# Changing a minibinder against a fungal Zn(2)-C6 domain protein

The target is a Zn(2)-C6 fungal-type domain-containing protein from Aureobasidium melanogenum.

Target sequence: MSASPTHANSQTRHRGKQTKAACIPCRKRKSKCDGVRPSCKCCISKATPCQYSVTPGVTQQQAMKNQLEAYKHVLSLLRESTMEDAEVLVKMIKSRDSLSDAVVDIQAATRQHYSRDP

Starting minibinder, 91 residues: SERKELLKALTKAIKSSDDEEEKKKLIKKLREYLEAKKNGKAPAARKLRRRIILMFAQFLRDSEKLEQISSMSDEEIYEFIKELLKALEAQ

Every structure and binding outcome here is a computed prediction, and none comes from a measurement.

## R46M and R51E

Do R46M and R51E together weaken or strengthen predicted binding? They weaken it, and the model can no longer place the binder reliably. Both positions lie in the binder's third helix. Arg46 only grazes the target's Asp117, while Arg51 packs against the target's Glu84 and Asp85 and forms salt bridges with them. A glutamate facing those acids would plausibly be repelled, although this step cannot separate the two changes.

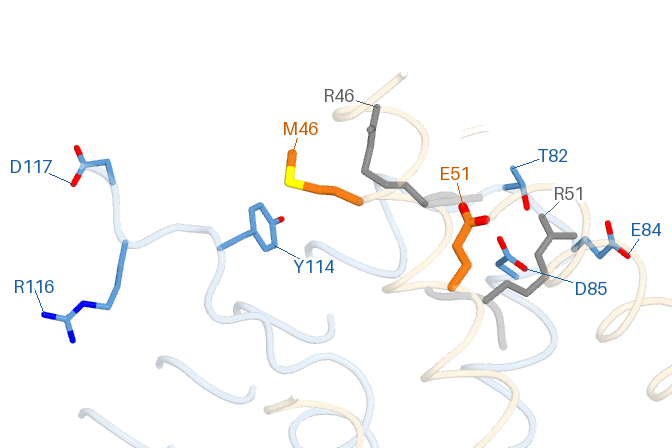
R51E and R46M with the target's Glu84, Asp85, Arg116 and Asp117, old side chains in gray, new ones in orange and target residues in blue. These views use one predicted model apiece and draw its polar contacts as dashes; the description keeps to bonds found in a majority of the models.

## R61D

Would the binder be expected to bind better or worse after R61D? Worse. Arg61, in the loop after the binder's third helix, hydrogen bonds to the backbone of the target's Ser95 and lies against its Arg96 despite their like charges. Aspartate might seem a better partner for Arg96, yet it yields no dependable bound structure. Arginine's reach and hydrogen bond probably outweigh the repulsion.

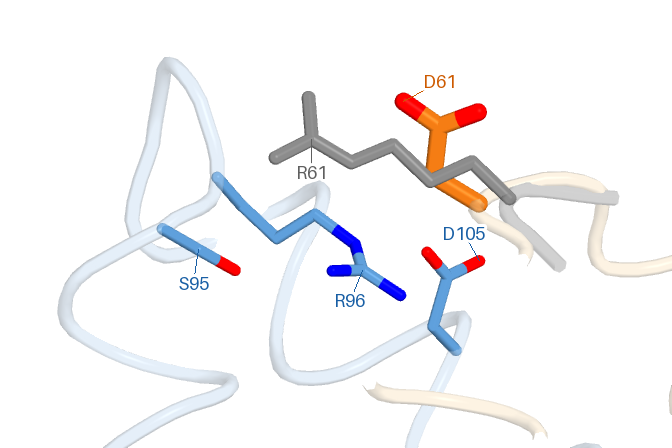
R61D with the target's Ser95, Arg96 and Asp105.

## R51G and A57E

Do R51G and A57E improve the fit to the target? No, predicted binding worsens, and the binder's placement becomes uncertain. Glycine removes the side chain that pairs with the target's Glu84 and Asp85. Further along the binder's third helix, Ala57 packs against the target's Met92 and makes a backbone hydrogen bond to its Arg96, so glutamate brings bulk and charge to a close contact. Either change could be responsible.

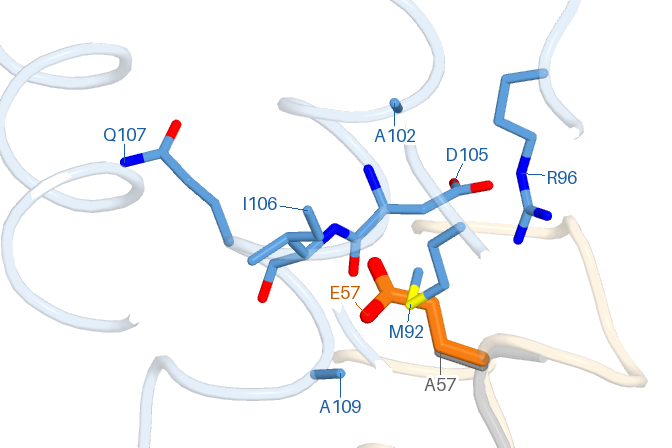
A57E, with the variant laid onto the earlier design's pose, shown with target residues including Met92, Arg96, Asp105 and Ala109.

## E67Y

How does E67Y change the binder's modelled engagement with the target? It stays about the same. Glu67, in the binder's fourth helix, packs against the target's Arg111 and forms a salt bridge with it. Tyrosine gives up the charge pairing but lies against both Arg111 and Ala108. The broader packing may make up for the lost bridge, and the change is not kept.

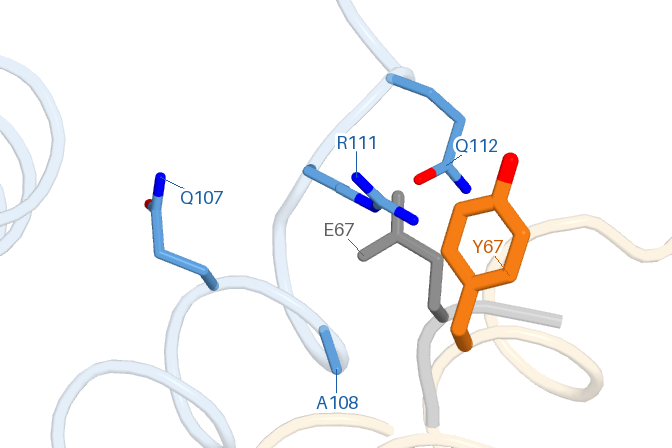
E67Y with the target's Gln107, Ala108, Arg111 and Gln112.

## R61N

Should R61N be considered a downgrade from the best design so far? Yes, it is a predicted downgrade, with no trustworthy bound structure. Asparagine removes the like charge beside the target's Arg96 and can still donate hydrogen bonds, but it is much shorter than arginine. Together with R61D, this suggests that the binder needs length here to reach the Ser95 backbone and lie along Arg96.

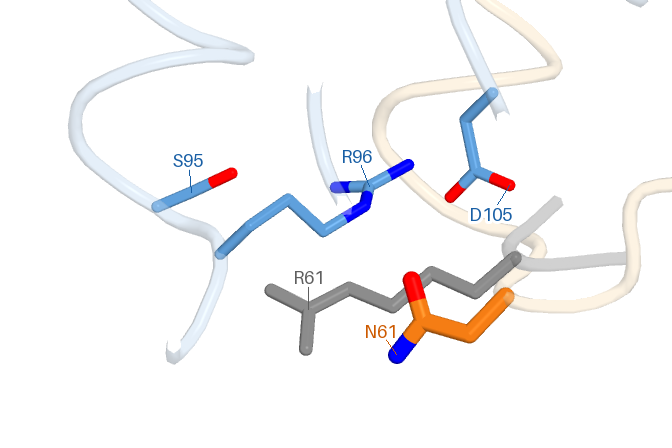
R61N with the target's Ser95, Arg96 and Asp105.

## E67D and D74E

If E67D and D74E are made, does predicted binding suffer? No, it holds steady. The binder's shorter Asp67 keeps the salt bridge to the target's Arg111 but no longer packs against it. In the binder's fifth helix, Asp74 only brushes the target's Arg116, and Glu74 makes no lasting contact. Both swaps preserve charge, which may explain why they are tolerated. Neither is carried forward.

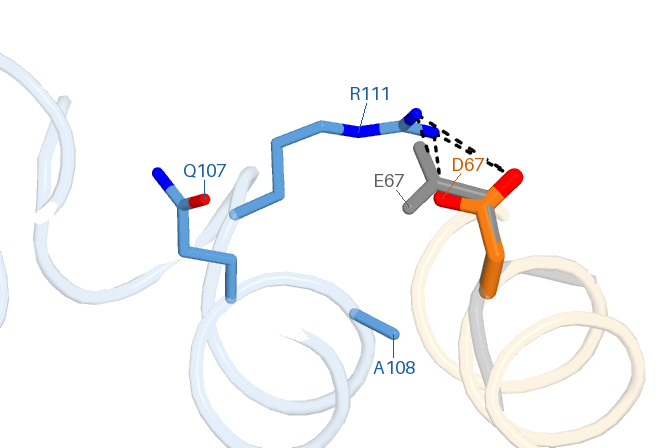
E67D with the target's Gln107, Ala108 and Arg111.

## D74A

Does D74A weaken or strengthen binding in the model? Neither, it is steady. The binder trades a faint contact with the target's Arg116 for packing of Ala74 against its Asp117. Since alanine and glutamate are both tolerated, this position seems to contribute little, and Asp74 stays.

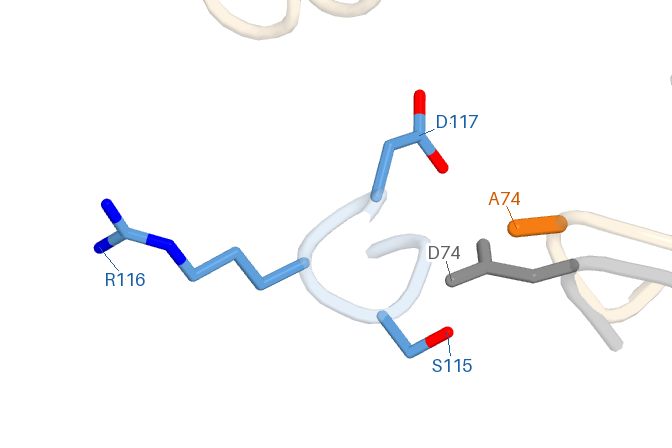
D74A with the target's Ser115, Arg116 and Asp117.

## R46E

Is the binder predicted to bind better or worse after R46E? Neither, it should be similar. The binder's Arg46 has only a glancing contact with the target's Asp117, and glutamate has no consistent contact at all. A charge reversal with so little effect suggests that this position lies outside the working interface.

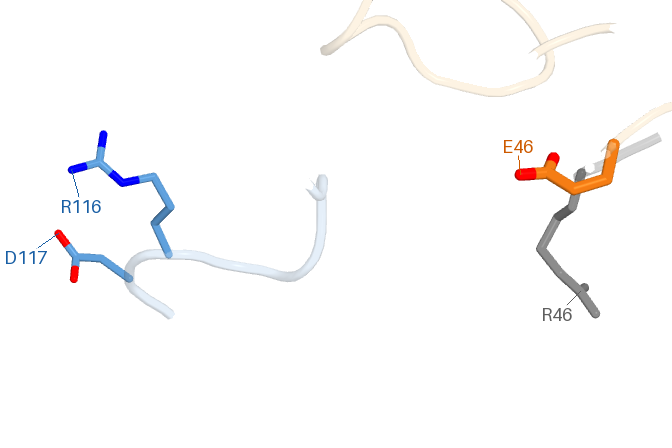
R46E with the target's Arg116 and Asp117.

## R46Q

Does R46Q improve complementarity with the target? No, predicted binding is unchanged. Neutral glutamine also loses the light touch on the target's Asp117 and finds no other partner. The binder evidently does not need a positive charge here, which makes R51E the likelier cause of the first step's result, though methionine is never tried alone. The starting sequence remains the best design so far.

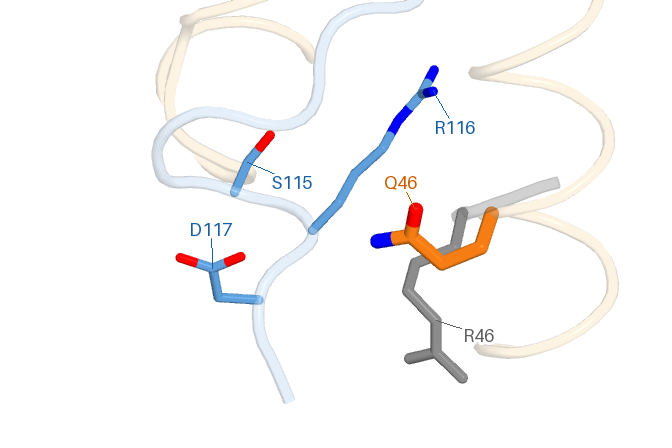
R46Q with the target's Ser115, Arg116 and Asp117.

## R49F and S70A

How do R49F and S70A affect engagement with the target? They are predicted to weaken it, leaving the binder without a well-defined position. Arg49, in the binder's third helix, has no stable target contact at this stage. Ser70, in its fourth, hydrogen bonds to the backbone of the target's Ala108 and packs against Ala109. Alanine cannot make that side-chain bond, but swapping a charged residue for an aromatic one at 49 could also be costly.

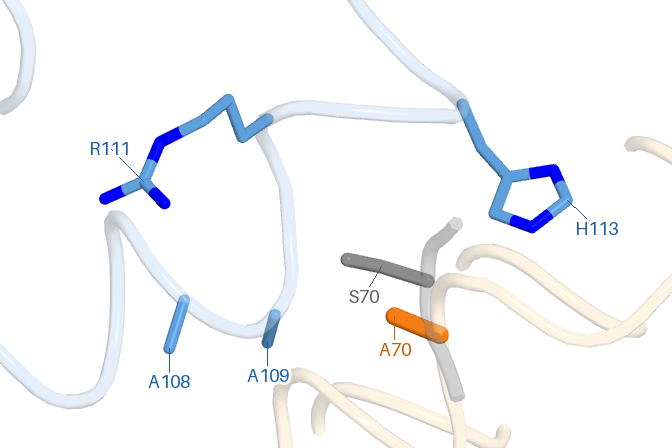
S70A with the target's Ala108, Ala109, Arg111 and His113.

## K25I and L66E

Is the variant with K25I and L66E a downgrade? Yes, by prediction, and no convincing complex forms in the model. Isoleucine removes a like charge near the target's Lys91 from the binder's second helix. In the fourth helix, Leu66 packs against the target's Asp105 and Ala108, so glutamate would put an acid beside an acid and reduce nonpolar contact. That is a plausible cause, but the changes are not tested separately.

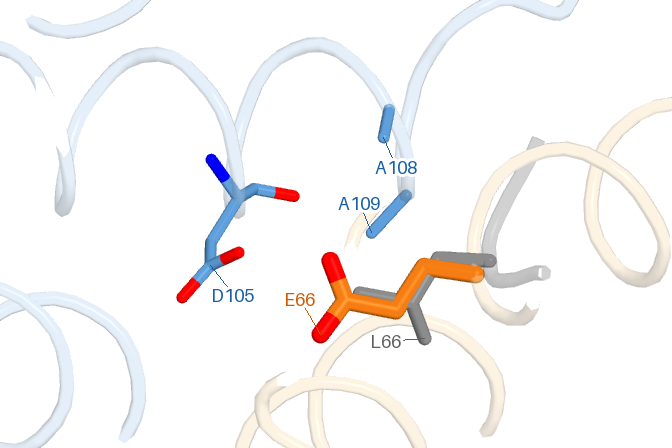
L66E with the target's Asp105, Ala108 and Ala109.

## A57G

Would predicted binding suffer with A57G? No, it improves. Glycine gives up the packing of the binder's Ala57 against the target's Met92 but keeps the backbone hydrogen bond to Arg96. The binder's Leu60 now makes a backbone hydrogen bond to Arg96 as well. Glycine usually costs helix stability, but near the end of this helix it may let the main chain settle closer to the target. A57G is carried forward.

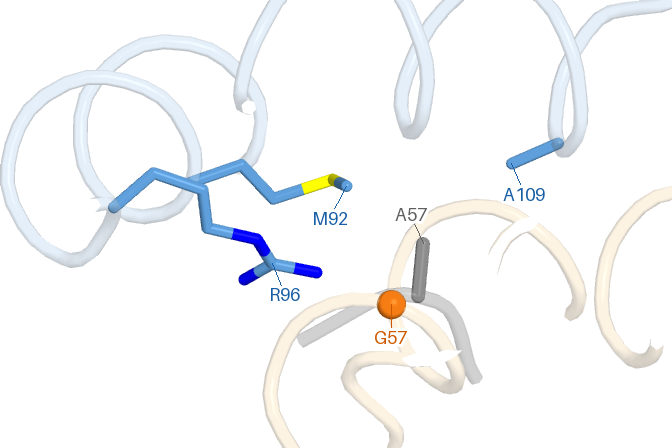
A57G with the target's Met92, Arg96 and Ala109.

## S70N

Does S70N weaken or strengthen computed binding? It strengthens it. Like serine, the binder's Asn70 hydrogen bonds to the backbone of the target's Ala108 and packs against Ala109, and it also reaches the backbone of Arg111. Next door, the binder's Ser71 packs against the target's His113. The longer amide seems well suited to the backbone groups exposed where the target's helix ends. S70N joins A57G in the best design so far.

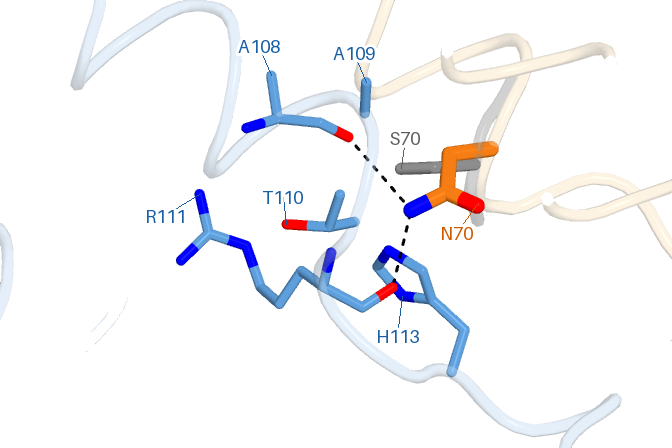
S70N with the target's Ala108, Ala109, Thr110, Arg111 and His113.

## L30M and Q58Y

Would the binder bind better or worse after L30M and Q58Y? Better, the model predicts. Position 30, in the binder's second helix, has no regular target contact with either residue. In the third helix, Gln58 packs against the target's Val88, whereas Tyr58 lies against Lys91 and Met92 and makes a backbone hydrogen bond to Arg96. An aromatic ring suits methionine and the nonpolar stem of lysine.

Elsewhere, the binder's Asp19 and Arg49 gain salt bridges to the target's Lys91 and Asp117, respectively. The binder's Lys25 no longer sits close to Lys91, and its Glu67 and Ser71 lose contact with the target's His113. The new direct contacts are tyrosine's, but methionine could act through the fold, so the gain belongs to the pair. Both are kept.

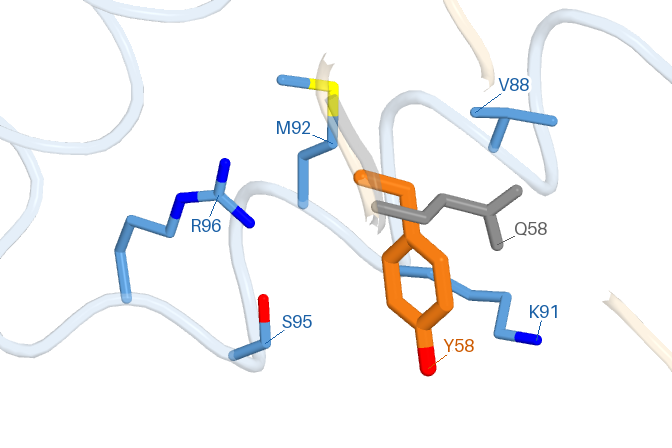
Q58Y with the target's Val88, Lys91, Met92, Ser95 and Arg96.

## E22M

Does E22M improve the fit at the interface? No, predicted binding is about the same. Glu22, in the binder's second helix, forms a salt bridge with the target's Lys91, while methionine packs against Lys91 and Val88. As at position 67, nonpolar contact appears able to stand in for a charge pair. Glu22 stays.

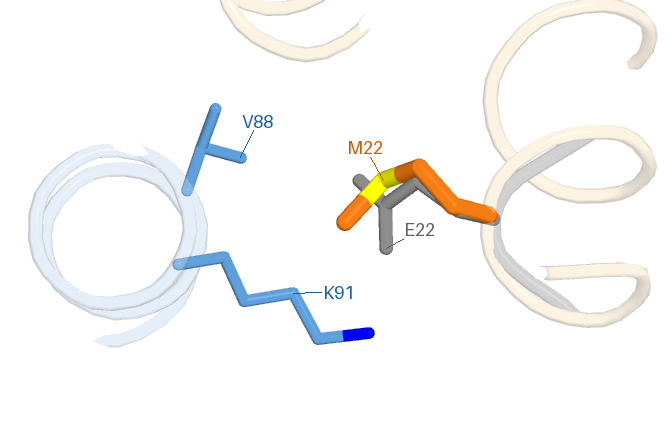
E22M with the target's Val88 and Lys91.

## L60N

How does L60N change modelled engagement with the target? It weakens it greatly. This binder loop residue meets the target's Arg96 through a backbone hydrogen bond, which asparagine preserves. The losses come elsewhere: the binder's Arg49 loses its salt bridge to the target's Asp117, and Arg61 and Ser63 stop packing against the target's Ser95 and Val104, respectively. Leucine may anchor the loop within the binder in a way that a polar side chain cannot.

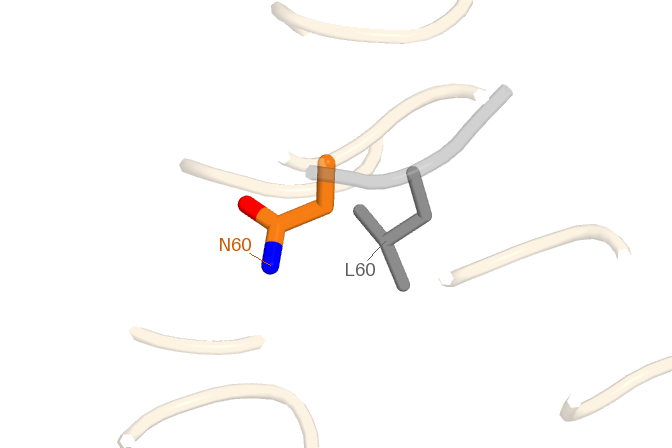
L60N, with no target residue close enough to be drawn.

## L60W

Should L60W count as a downgrade from the best design so far? Yes, predicted binding falls. Tryptophan loses the backbone hydrogen bond and only skims the target's Arg96. The binder's Leu54 gains packing against the target's Met92, while its Arg49 moves off the target's Arg116. Tryptophan is hydrophobic but much bulkier than leucine, so the loop seems to need the right size as well as nonpolar character. Leu60 stays.

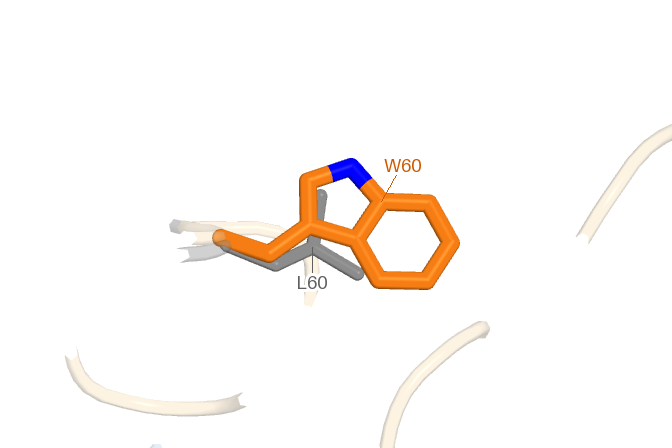
L60W, with no target residue close enough to be drawn.

## L66V and E67A

If L66V and E67A are made, is binding expected to suffer? Yes, it is. The binder's Val66 packs against the target's Ala108 and Ala109, losing leucine's contact with Asp105. Ala67 just grazes Ala108 and gives up both the packing and the salt bridge with Arg111.

The binder's Gly57 also loses its backbone bond to the target's Arg96, while Arg61 gains one. The binder's Leu54 picks up the target's Met92, and Arg49 leaves Arg116. Shrinking both neighbors may loosen the fourth helix against the target, though their shares cannot be separated. Neither is kept.

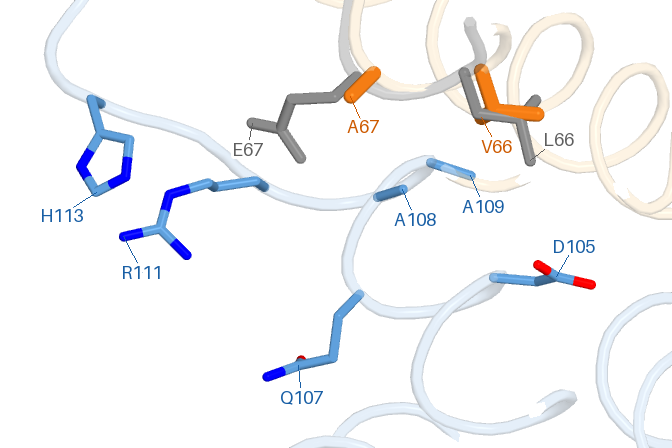
L66V and E67A with the target's Asp105, Ala108, Ala109 and Arg111.

## M55Q

Does M55Q weaken or strengthen predicted binding? Neither, it holds level. Met55, in the binder's third helix, packs against the target's Val88, and glutamine does the same. Similar length and flexibility may matter more than polarity here. Met55 stays.

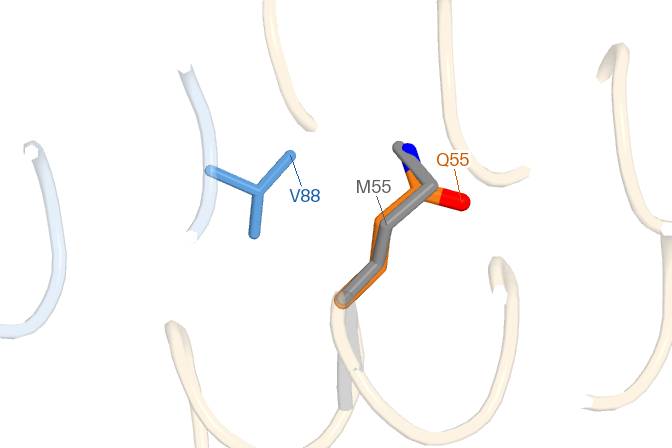
M55Q with the target's Val88.

## The best design overall

The best design carries L30M, A57G, Q58Y and S70N. It is predicted to bind far better than the starting design, and its interface is modelled with confidence.

Final sequence: SERKELLKALTKAIKSSDDEEEKKKLIKKMREYLEAKKNGKAPAARKLRRRIILMFGYFLRDSEKLEQINSMSDEEIYEFIKELLKALEAQ

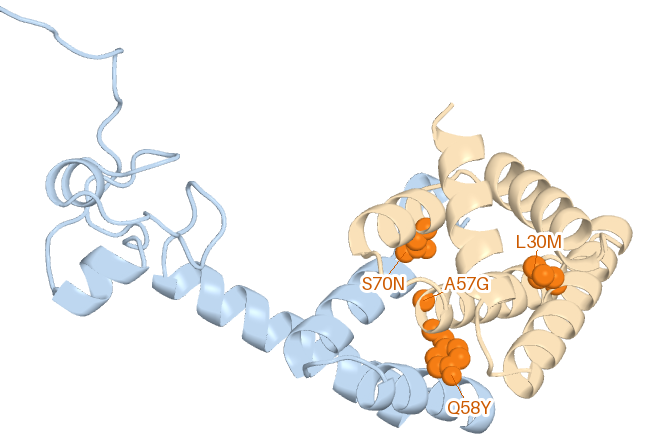
The whole final complex, with the target in pale blue, the binder in pale orange and the side chains that differ from the start as orange spheres.

## What this target wants from a binder

The predictions favor nonpolar cover for the target's Val88, Leu89, Met92 and Ala109, supplied by the binder's Ile53, Leu54, Met55 and Tyr58, the last adopted together with Met30. Around the target's Arg96, they favor backbone hydrogen bonds from positions 57, 58 and 60, with glycine at 57. Leucine at 60 appears to support that loop, and a long arginine at 61 reaches the target's Ser95.

On the binder's fourth helix, they favor leucine at 66 against the target's Asp105 and Ala108, and asparagine at 70 bonding to the backbone of Ala108 and Arg111. Position 67 can meet Arg111 with an acid or an aromatic ring. Complementary charges surround these contacts: the binder's Arg51 faces Glu84 and Asp85, its Arg49 and Arg50 face Asp117, and its Asp19 and Glu22 face Lys91. Positions 22, 46, 55 and 74 tolerate the single changes tried, without predicted gain.

The predictions argue most directly against asparagine or tryptophan at 60 and short polar residues at 61. From paired changes, and so less certainly, they also disfavor losing Arg51, placing an acid at 57 or 66, shrinking 66 and 67 together, and combining Phe49 with Ala70.